# An antibody Fv against a Roseovarius Lrp/AsnC domain

The target is an Lrp/AsnC ligand binding domain-containing protein from Roseovarius, possibly a single domain of it.

Target sequence: MRCVFVNIRCRPGTTYTVAEKIALRELHSELYSTSGPFDLLLKLYIPEDEDVGKFINDGLLGIDGIERTETTLTFKAF

The site spans helices, strands and connecting loops, mixing hydrophobic side chains with acidic ones. The binder is an antibody Fv with a heavy chain (HC) and a light chain (LC).

Starting design: VH: EVQLQQSGTVLARPGASVKMSCEASGYTFTKSYDHWLKKRPGQGLEWIGTILTVYGVSSYNQRFKGKAKLTAVTSTSTAYMELSSLTNEDSAVYYCTRSYIYPPSSRRYSYWGQGTTLTVSS VL: DIQMTQTTSSLSASLGDRVTISCRASQDVSFGLTWYQQKPDGTVKLLIYYRSVLQSGVPSRFSGSGSGTDYSLTISNLEQEDVANYFCQQSYLDPWTFGGGTKLEIK

The two are predicted to dock like this:
Amino acid sequence: MRCVFVNIRCRPGTTYTVAEKIALRELHSELYSTSGPFDLLLKLYIPEDEDVGKFINDGLLGIDGIERTETTLTFKAF
Amino acid sequence: EVQLQQSGTVLARPGASVKMSCEASGYTFTKSYDHWLKKRPGQGLEWIGTILTVYGVSSYNQRFKGKAKLTAVTSTSTAYMELSSLTNEDSAVYYCTRSYIYPPSSRRYSYWGQGTTLTVSS
Amino acid sequence: DIQMTQTTSSLSASLGDRVTISCRASQDVSFGLTWYQQKPDGTVKLLIYYRSVLQSGVPSRFSGSGSGTDYSLTISNLEQEDVANYFCQQSYLDPWTFGGGTKLEIK
């Protein structure tokens, strides 16, 4: 499993609805609301043989309120 | 380990209402989803609805809006489903399942109750 | 709604066999395919999620595969404890839907 972080910017007023939909899709291992330029931080594990971009796009498909995402790949946990 | 105990078998007449329960025990987290499923013989399970137990926010399968009502009491870690205006089509086994959203999250349908059998007969 | 179909409702095999259980979706469900085991006593256990990822504590003789609309659960080296009903579930689009199940028996 590959650990990946996704920052999510939500349309004003939609953050908790977006968070609830993500949680119900079993996409994440951890999900937080955050300060700064993004509203949510999503930690997820992706199977090694999956396309990261496709996995995330499919996992978030159809969730109203997501304006943009920024994905951070990880290499090593300490 | 989370264990889910559902209320006992219910016999009901058409037109009545029933409220069944699902109590969690063991090492439970305060933020959880309780999910309800319907199983009829010869059919796959159907998702009825989900409640975020600490806030009482519910989401329903459109097929069950108006039929099912989900509530929860966080102090006892118990979720409830009320089925109204019962018909023979409501005769089924009903499962509760639970997932946790606090780190680390669990998968939906990871923890299962034993099922509650509802029989509606005229 | 996405329909999940398990055309084989029951299946008999011998101890030590390799068994494959099929599940077909009415449309592409991407990675959103999960397999469950329901024992005769009614207890249910999640076996595989994300098509092929084993849940912690599940024996490695279980494996999942497939893509698009066609998915399979494979049990290698069949054991007596594997007598159960196996059903698939899609987690791609709401409402999440289930296959009808395949009962596995040992002959």

All structures and binding outcomes here are computed, not measured. Numbering is sequential along each chain; binder residues are marked HC or LC, and unmarked residues belong to the target. Each step mutates the parent, the best design so far.

## CDR-H3 and CDR-L2 around the target's E26 loop

Step 1 combines HC Y102I and HC S105T. HC Y102 has no steady target contact, while HC S105 hydrogen-bonds to H28 and the S29 backbone. The pair is predicted to diminish binding sharply. No reliable pose emerges, so neither mutation can be singled out.

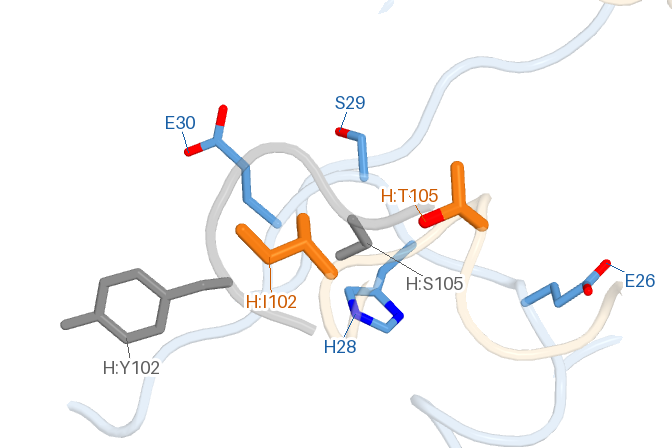
HC Y102I and S105T overlaid on the parent's pose near H28 and S29, with old side chains gray, new ones orange and target residues blue. In every panel, a dashed line is a polar contact in that particular model; the description keeps to bonds found in a majority of the models.

Step 2, LC Y50H, replaces a tyrosine that lies against M1, P47 and F55 and hydrogen-bonds to the backbone of E26 and L27. The predicted effect is negative. The variant's placement is uncertain, but histidine is plausibly too short to reach that backbone while covering the hydrophobic patch.

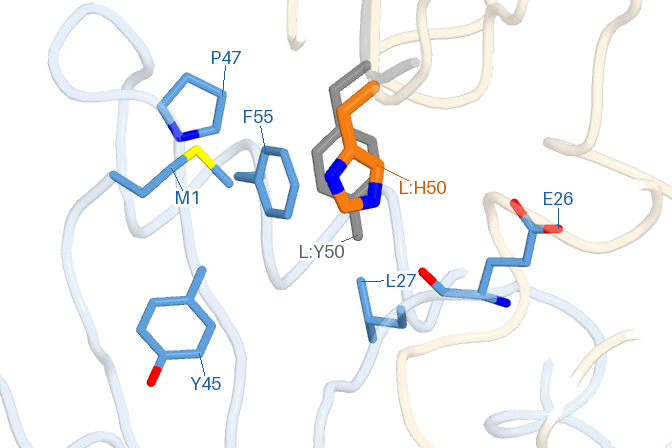
LC Y50H overlaid on the parent's pose near E26, L27, P47 and F55.

Step 3 makes HC P103F, HC R108N and LC F31V. The proline touches E30, the arginine hydrogen-bonds with L24 and E26, and the phenylalanine rests on F55, D58 and G59. The predicted effect is strongly negative, with no dependable pose. Shortening two contacting side chains may contribute, as may replacing the rigid proline.

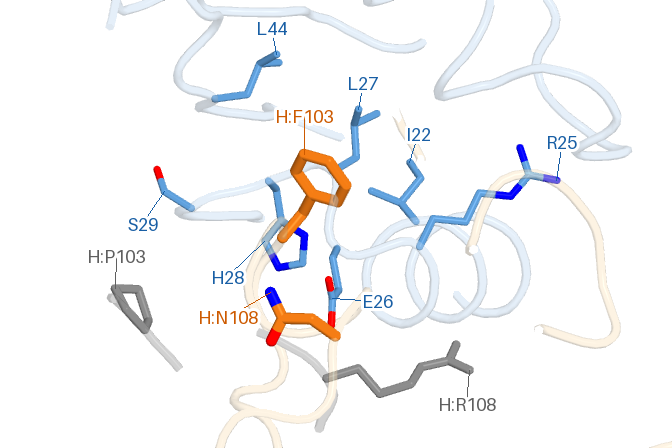
HC P103F and R108N overlaid on the parent's pose near R25, E26 and S29.

## CDR-H1 and the light chain at F55 and D58

Step 4 is HC D34S, at a position without steady target contact. It is predicted to diminish binding. The pose becomes uncertain, and the contacts do not explain why.

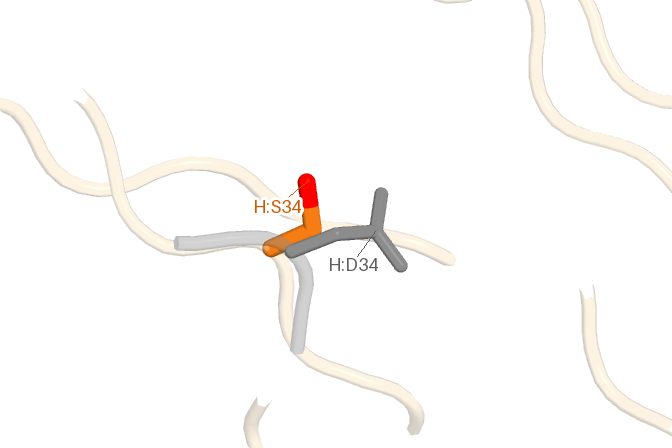
HC D34S overlaid on the parent's pose, with no target residue close enough to draw.

Step 5, LC F31Y, adds a hydroxyl to the ring lying on F55, D58 and G59. Here the predicted effect is negative. No trustworthy pose results; burying a polar group against this helix may be costly.

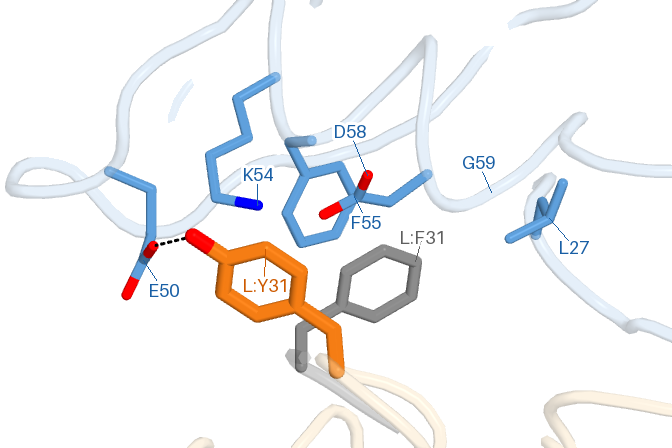
LC F31Y with F55, D58 and G59.

Step 6 changes the same ring with LC F31W and adds LC W96D, replacing a tryptophan that contacts L24, R25 and E26. Together they are predicted to diminish binding, and the complex is not reliably placed. Extra bulk at the helix or a new carboxylate near E26 could be responsible.

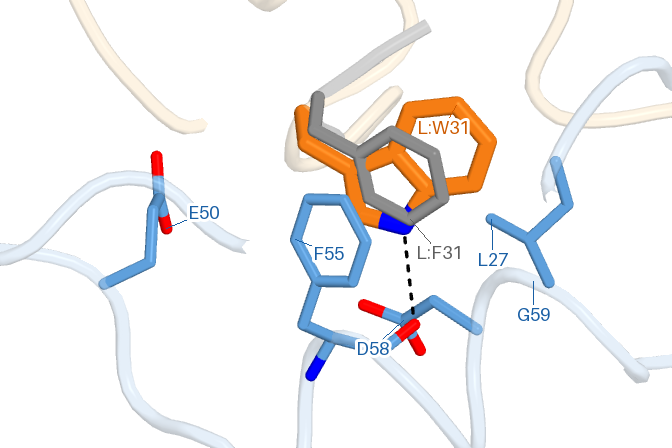
LC F31W with L27, F55, D58 and G59.

## The CDR-H3 tip and CDR-L3

Step 7 brings together HC S105T, HC S106G and LC D94L. Of the old residues, only HC S105 has steady contacts, its hydrogen bonds to H28 and S29. The combination is predicted to boost binding greatly and becomes the parent.

HC T105 and HC G106 only graze M1 and Y45, and LC L94 has no steady partner. Elsewhere, the HC P103 backbone gains a hydrogen bond to Y45, while HC Y33 leaves L24. Glycine may let the loop settle against the strand, though no mutation is isolated. The serine's hydrogen bonds appear dispensable in this combination.

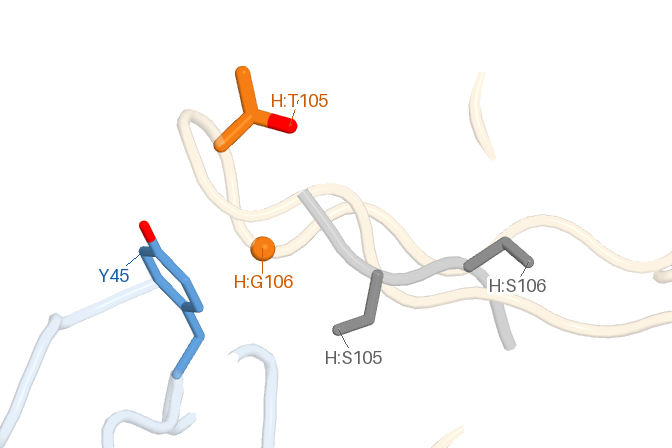
HC S105T and S106G near Y45, with the old binder overlaid on the new pose.

## CDR-H2, CDR-L2 and CDR-L1

Step 8 makes HC L52F, LC Y50V and LC R51F. The leucine brushes A23, the tyrosine covers M1, P47 and F55, and the arginine forms a salt bridge with E50. The predicted effect is strongly negative. There is no reliable pose, but losing both aromatic packing and a charge pair is a likely cause.

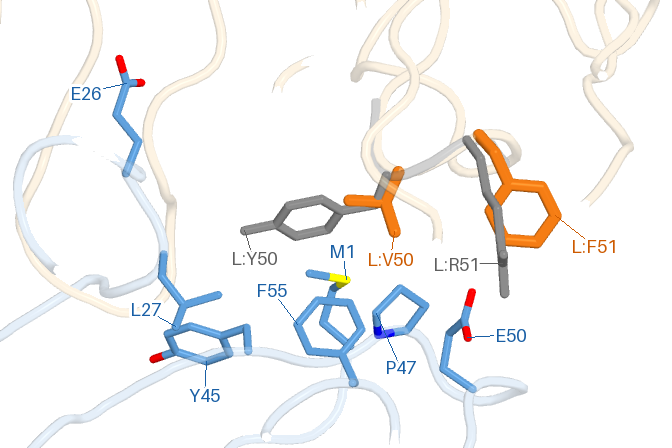
LC Y50V and R51F overlaid on the parent's pose near M1, P47, E50 and F55.

Step 9, LC G32A, adds a methyl group to a residue with no steady target contact. It is predicted to diminish binding severely, leaving the pose unresolved. Contacts offer no explanation, although glycine may permit the loop shape that positions LC F31.

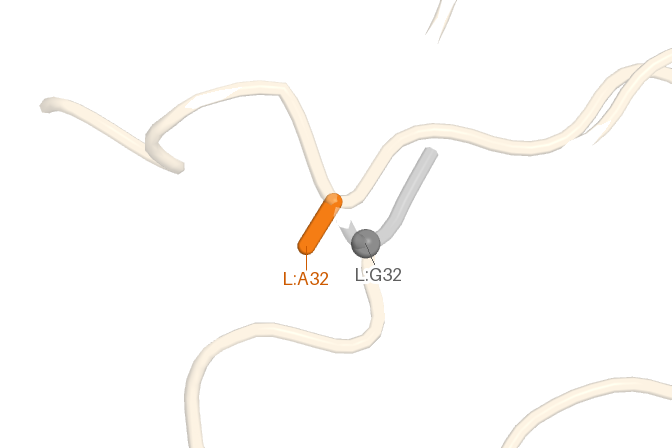
LC G32A overlaid on the parent's pose, with no target residue close enough to draw.

## The acidic residues E26 and E50

Step 10 is HC Y33K, where the tyrosine sits against A23 and E26. The predicted effect is positive, and the mutation is carried forward. Lysine forms a salt bridge with E26 and hydrogen-bonds to the backbone of A23 and R25, suggesting that its amine suits this cluster of oxygens.

The pose also shifts. HC I101 meets A23 and HC Y102 meets E30 and L31, while HC P103 loses its bond to Y45 and LC F31 leaves L27 and D58.

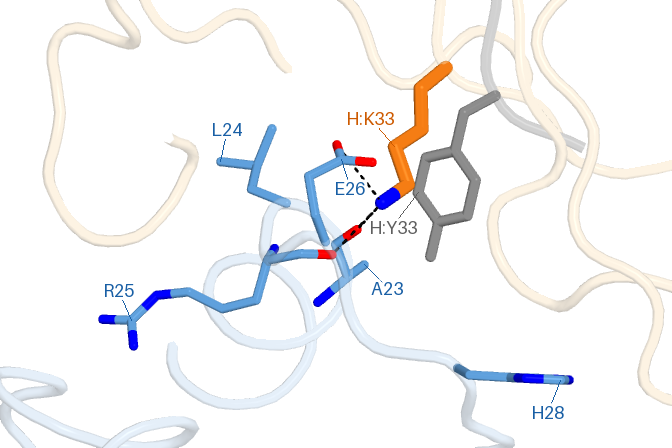
HC Y33K with A23, R25 and E26.

Step 11, LC R51H, changes only the salt-bridge partner of E50. This is predicted to diminish binding sharply, and no dependable pose remains. Histidine, shorter and mostly neutral, probably cannot sustain the charge pair.

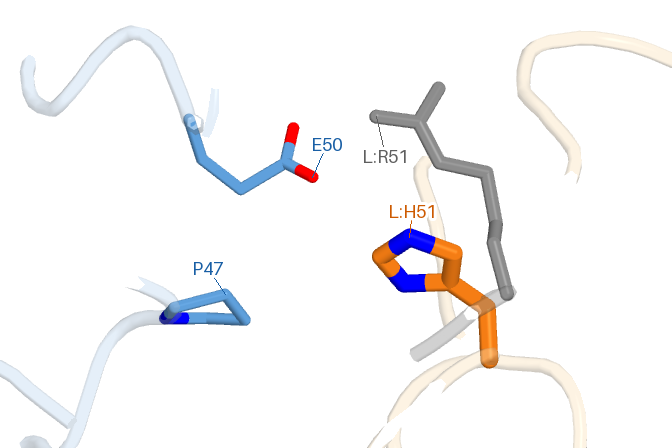
LC R51H with P47 and E50.

## The A23 helix and the neighboring strands

Step 12 pairs HC V57L with HC P104E. The valine contacts E20, and the proline has no steady partner. The pair is predicted to boost binding and becomes the parent.

In a shifted pose, HC L57 just brushes Y16, and the HC E104 backbone hydrogen-bonds to Y45. HC Y55 gains contacts with A23 and H28, HC K33 trades its bonds to the target backbone for packing against A23, and HC S59 leaves L24. Replacing proline frees a backbone NH, which may matter more than the added charge, but the two mutations are not tested separately.

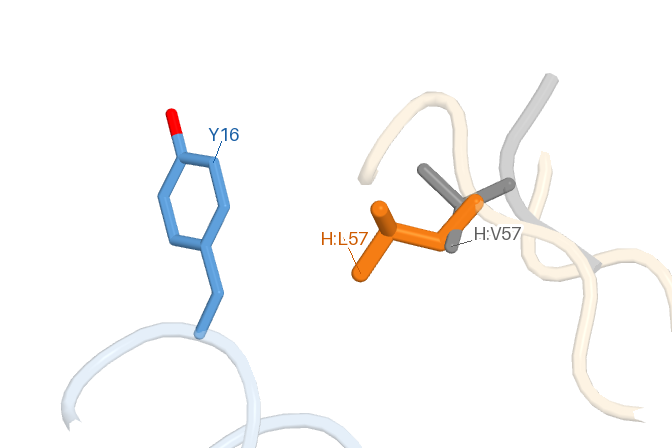
HC V57L near Y16, with the old binder overlaid on the new pose.

Step 13 makes HC Y55R and LC Y92V. HC Y55 touches A23 and hydrogen-bonds to H28; LC Y92 lies against R25 and bonds to it through its own backbone. Predicted binding is about unchanged, so the parent stays. HC R55 finds no steady contact, LC V92 keeps the backbone bond, and LC F31 exchanges D58 for K54. Neither tyrosine ring seems essential here.

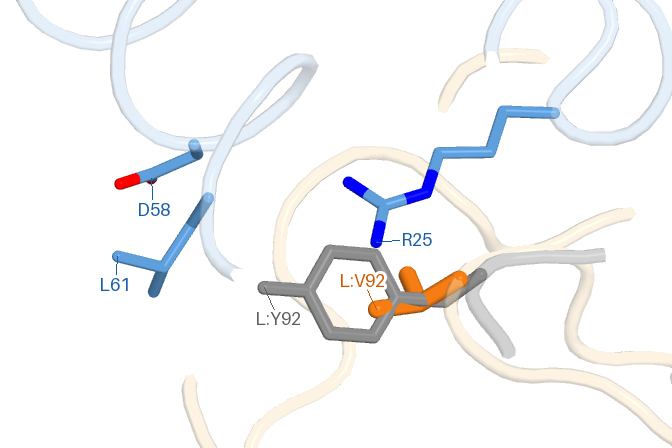
LC Y92V with R25, D58 and L61.

Step 14, HC K33Y, restores the starting residue in place of a lysine that now rests on A23 and E26. The predicted effect is positive, and this variant becomes the parent. Tyrosine packs against A23 and H28 and hydrogen-bonds to H28.

Nearby, HC R108 gains a bond to the H28 backbone, LC S91 bonds to E26 and LC F31 reaches R25. HC Y55 leaves A23, and HC S99 and HC I101 lose contacts with E26. Since step 10 favors the opposite exchange, the preference probably depends on the pose, which now lets the ring engage H28.

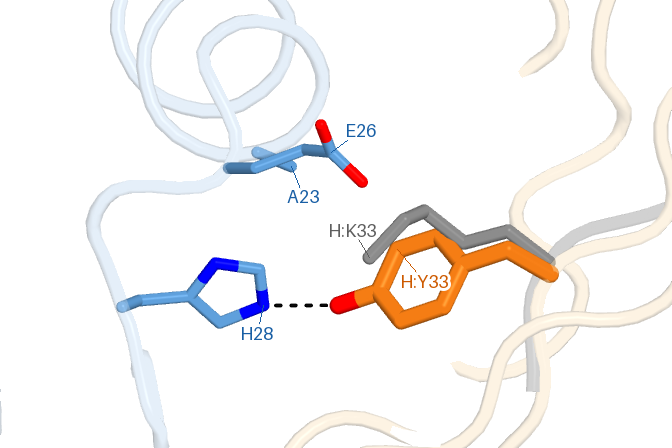
HC K33Y with A23, E26 and H28.

Step 15 is HC L52M, at a leucine that only skims A23 and L24. The predicted effect is neutral, and the mutation is not kept. Methionine grazes A23 and HC W47 gains contact with L24, apparently too little to matter.

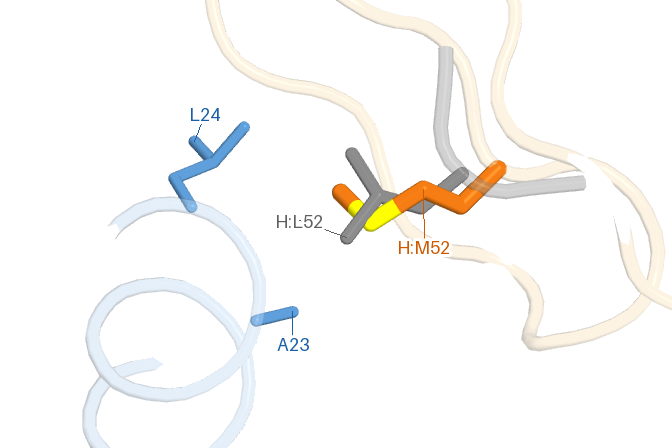
HC L52M with A23 and L24.

Step 16, HC S59P, replaces a serine that touches and hydrogen-bonds to E20. Predicted binding holds roughly level, and the parent is retained. Proline rests on E20 and L24, so added packing may offset the lost hydrogen bond.

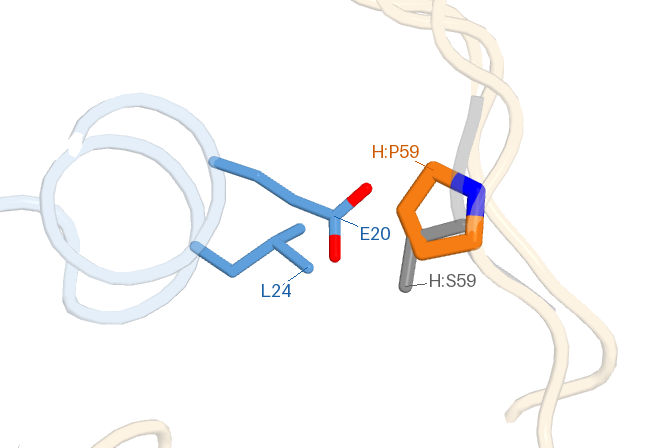
HC S59P with E20 and L24.

Step 17 combines HC L52V with HC P103F. The leucine lightly touches A23 and L24; the proline contacts E30 and bonds through its backbone to K43 and Y45. The pair is predicted to diminish binding greatly and is dropped.

HC F103 keeps the proline's contacts, while HC V52 has no steady ones. Three gains of step 14 disappear: HC R108 with the H28 backbone, LC F31 with R25 and the LC S91 bond to E26. HC R108 does gain a salt bridge with E26. A change in loop shape may spread across the interface, but the local contacts do not explain so large a loss.

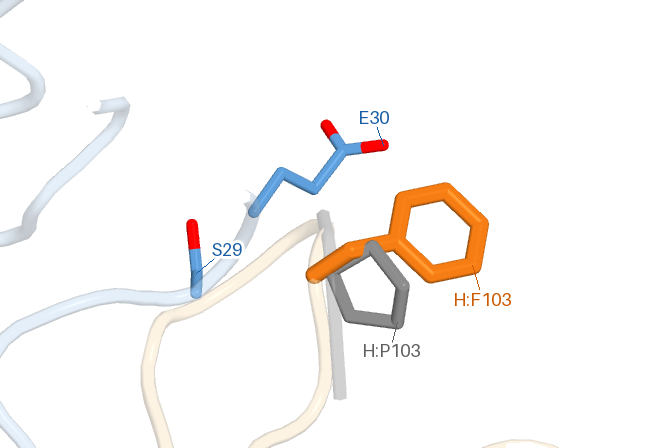
HC P103F with S29 and E30.

## The interface as a whole

The best design comes from step 14 and is predicted to bind far better than the start. It carries HC V57L, P104E, S105T and S106G, plus LC D94L, whose leucine now contacts L24.

Final design: VH: EVQLQQSGTVLARPGASVKMSCEASGYTFTKSYDHWLKKRPGQGLEWIGTILTVYGLSSYNQRFKGKAKLTAVTSTSTAYMELSSLTNEDSAVYYCTRSYIYPETGRRYSYWGQGTTLTVSS VL: DIQMTQTTSSLSASLGDRVTISCRASQDVSFGLTWYQQKPDGTVKLLIYYRSVLQSGVPSRFSGSGSGTDYSLTISNLEQEDVANYFCQQSYLLPWTFGGGTKLEIK

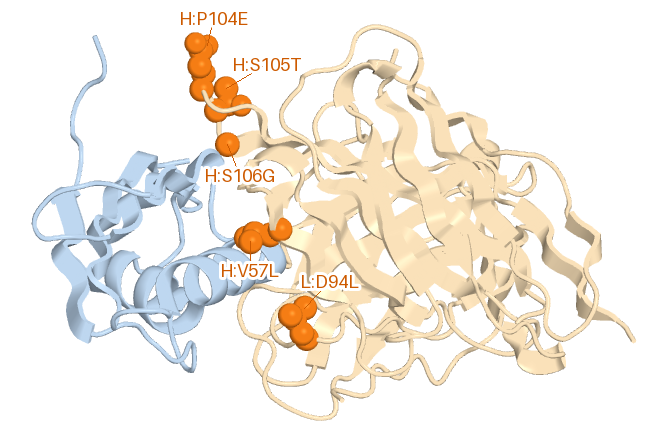
The final complex, with the target pale blue, the binder pale orange and side chains that differ from the start as orange spheres.

On the light chain, the predictions favor phenylalanine at LC 31 against the F55 helix, tyrosine at LC 50 bridging P47, F55 and the E26–L27 backbone, and arginine at LC 51 opposite E50. LC W96 and HC R108 engage the region around E26, though each is mutated only alongside other residues.

On the heavy chain, they favor a CDR-H3 whose backbone can bond to K43 and Y45, here with proline at HC 103, glutamate at HC 104 and glycine at HC 106. HC 33 needs a side chain matched to the pose, which in the final complex means tyrosine against A23 and H28. HC 55, HC 59 and LC 92 tolerate the substitutions tried, and HC 52 accepts methionine.

The predictions argue against histidine at LC 50 or LC 51, a hydroxyl on LC F31, and combinations containing HC P103F. They also favor keeping HC D34 and LC G32, even though neither steadily touches the target.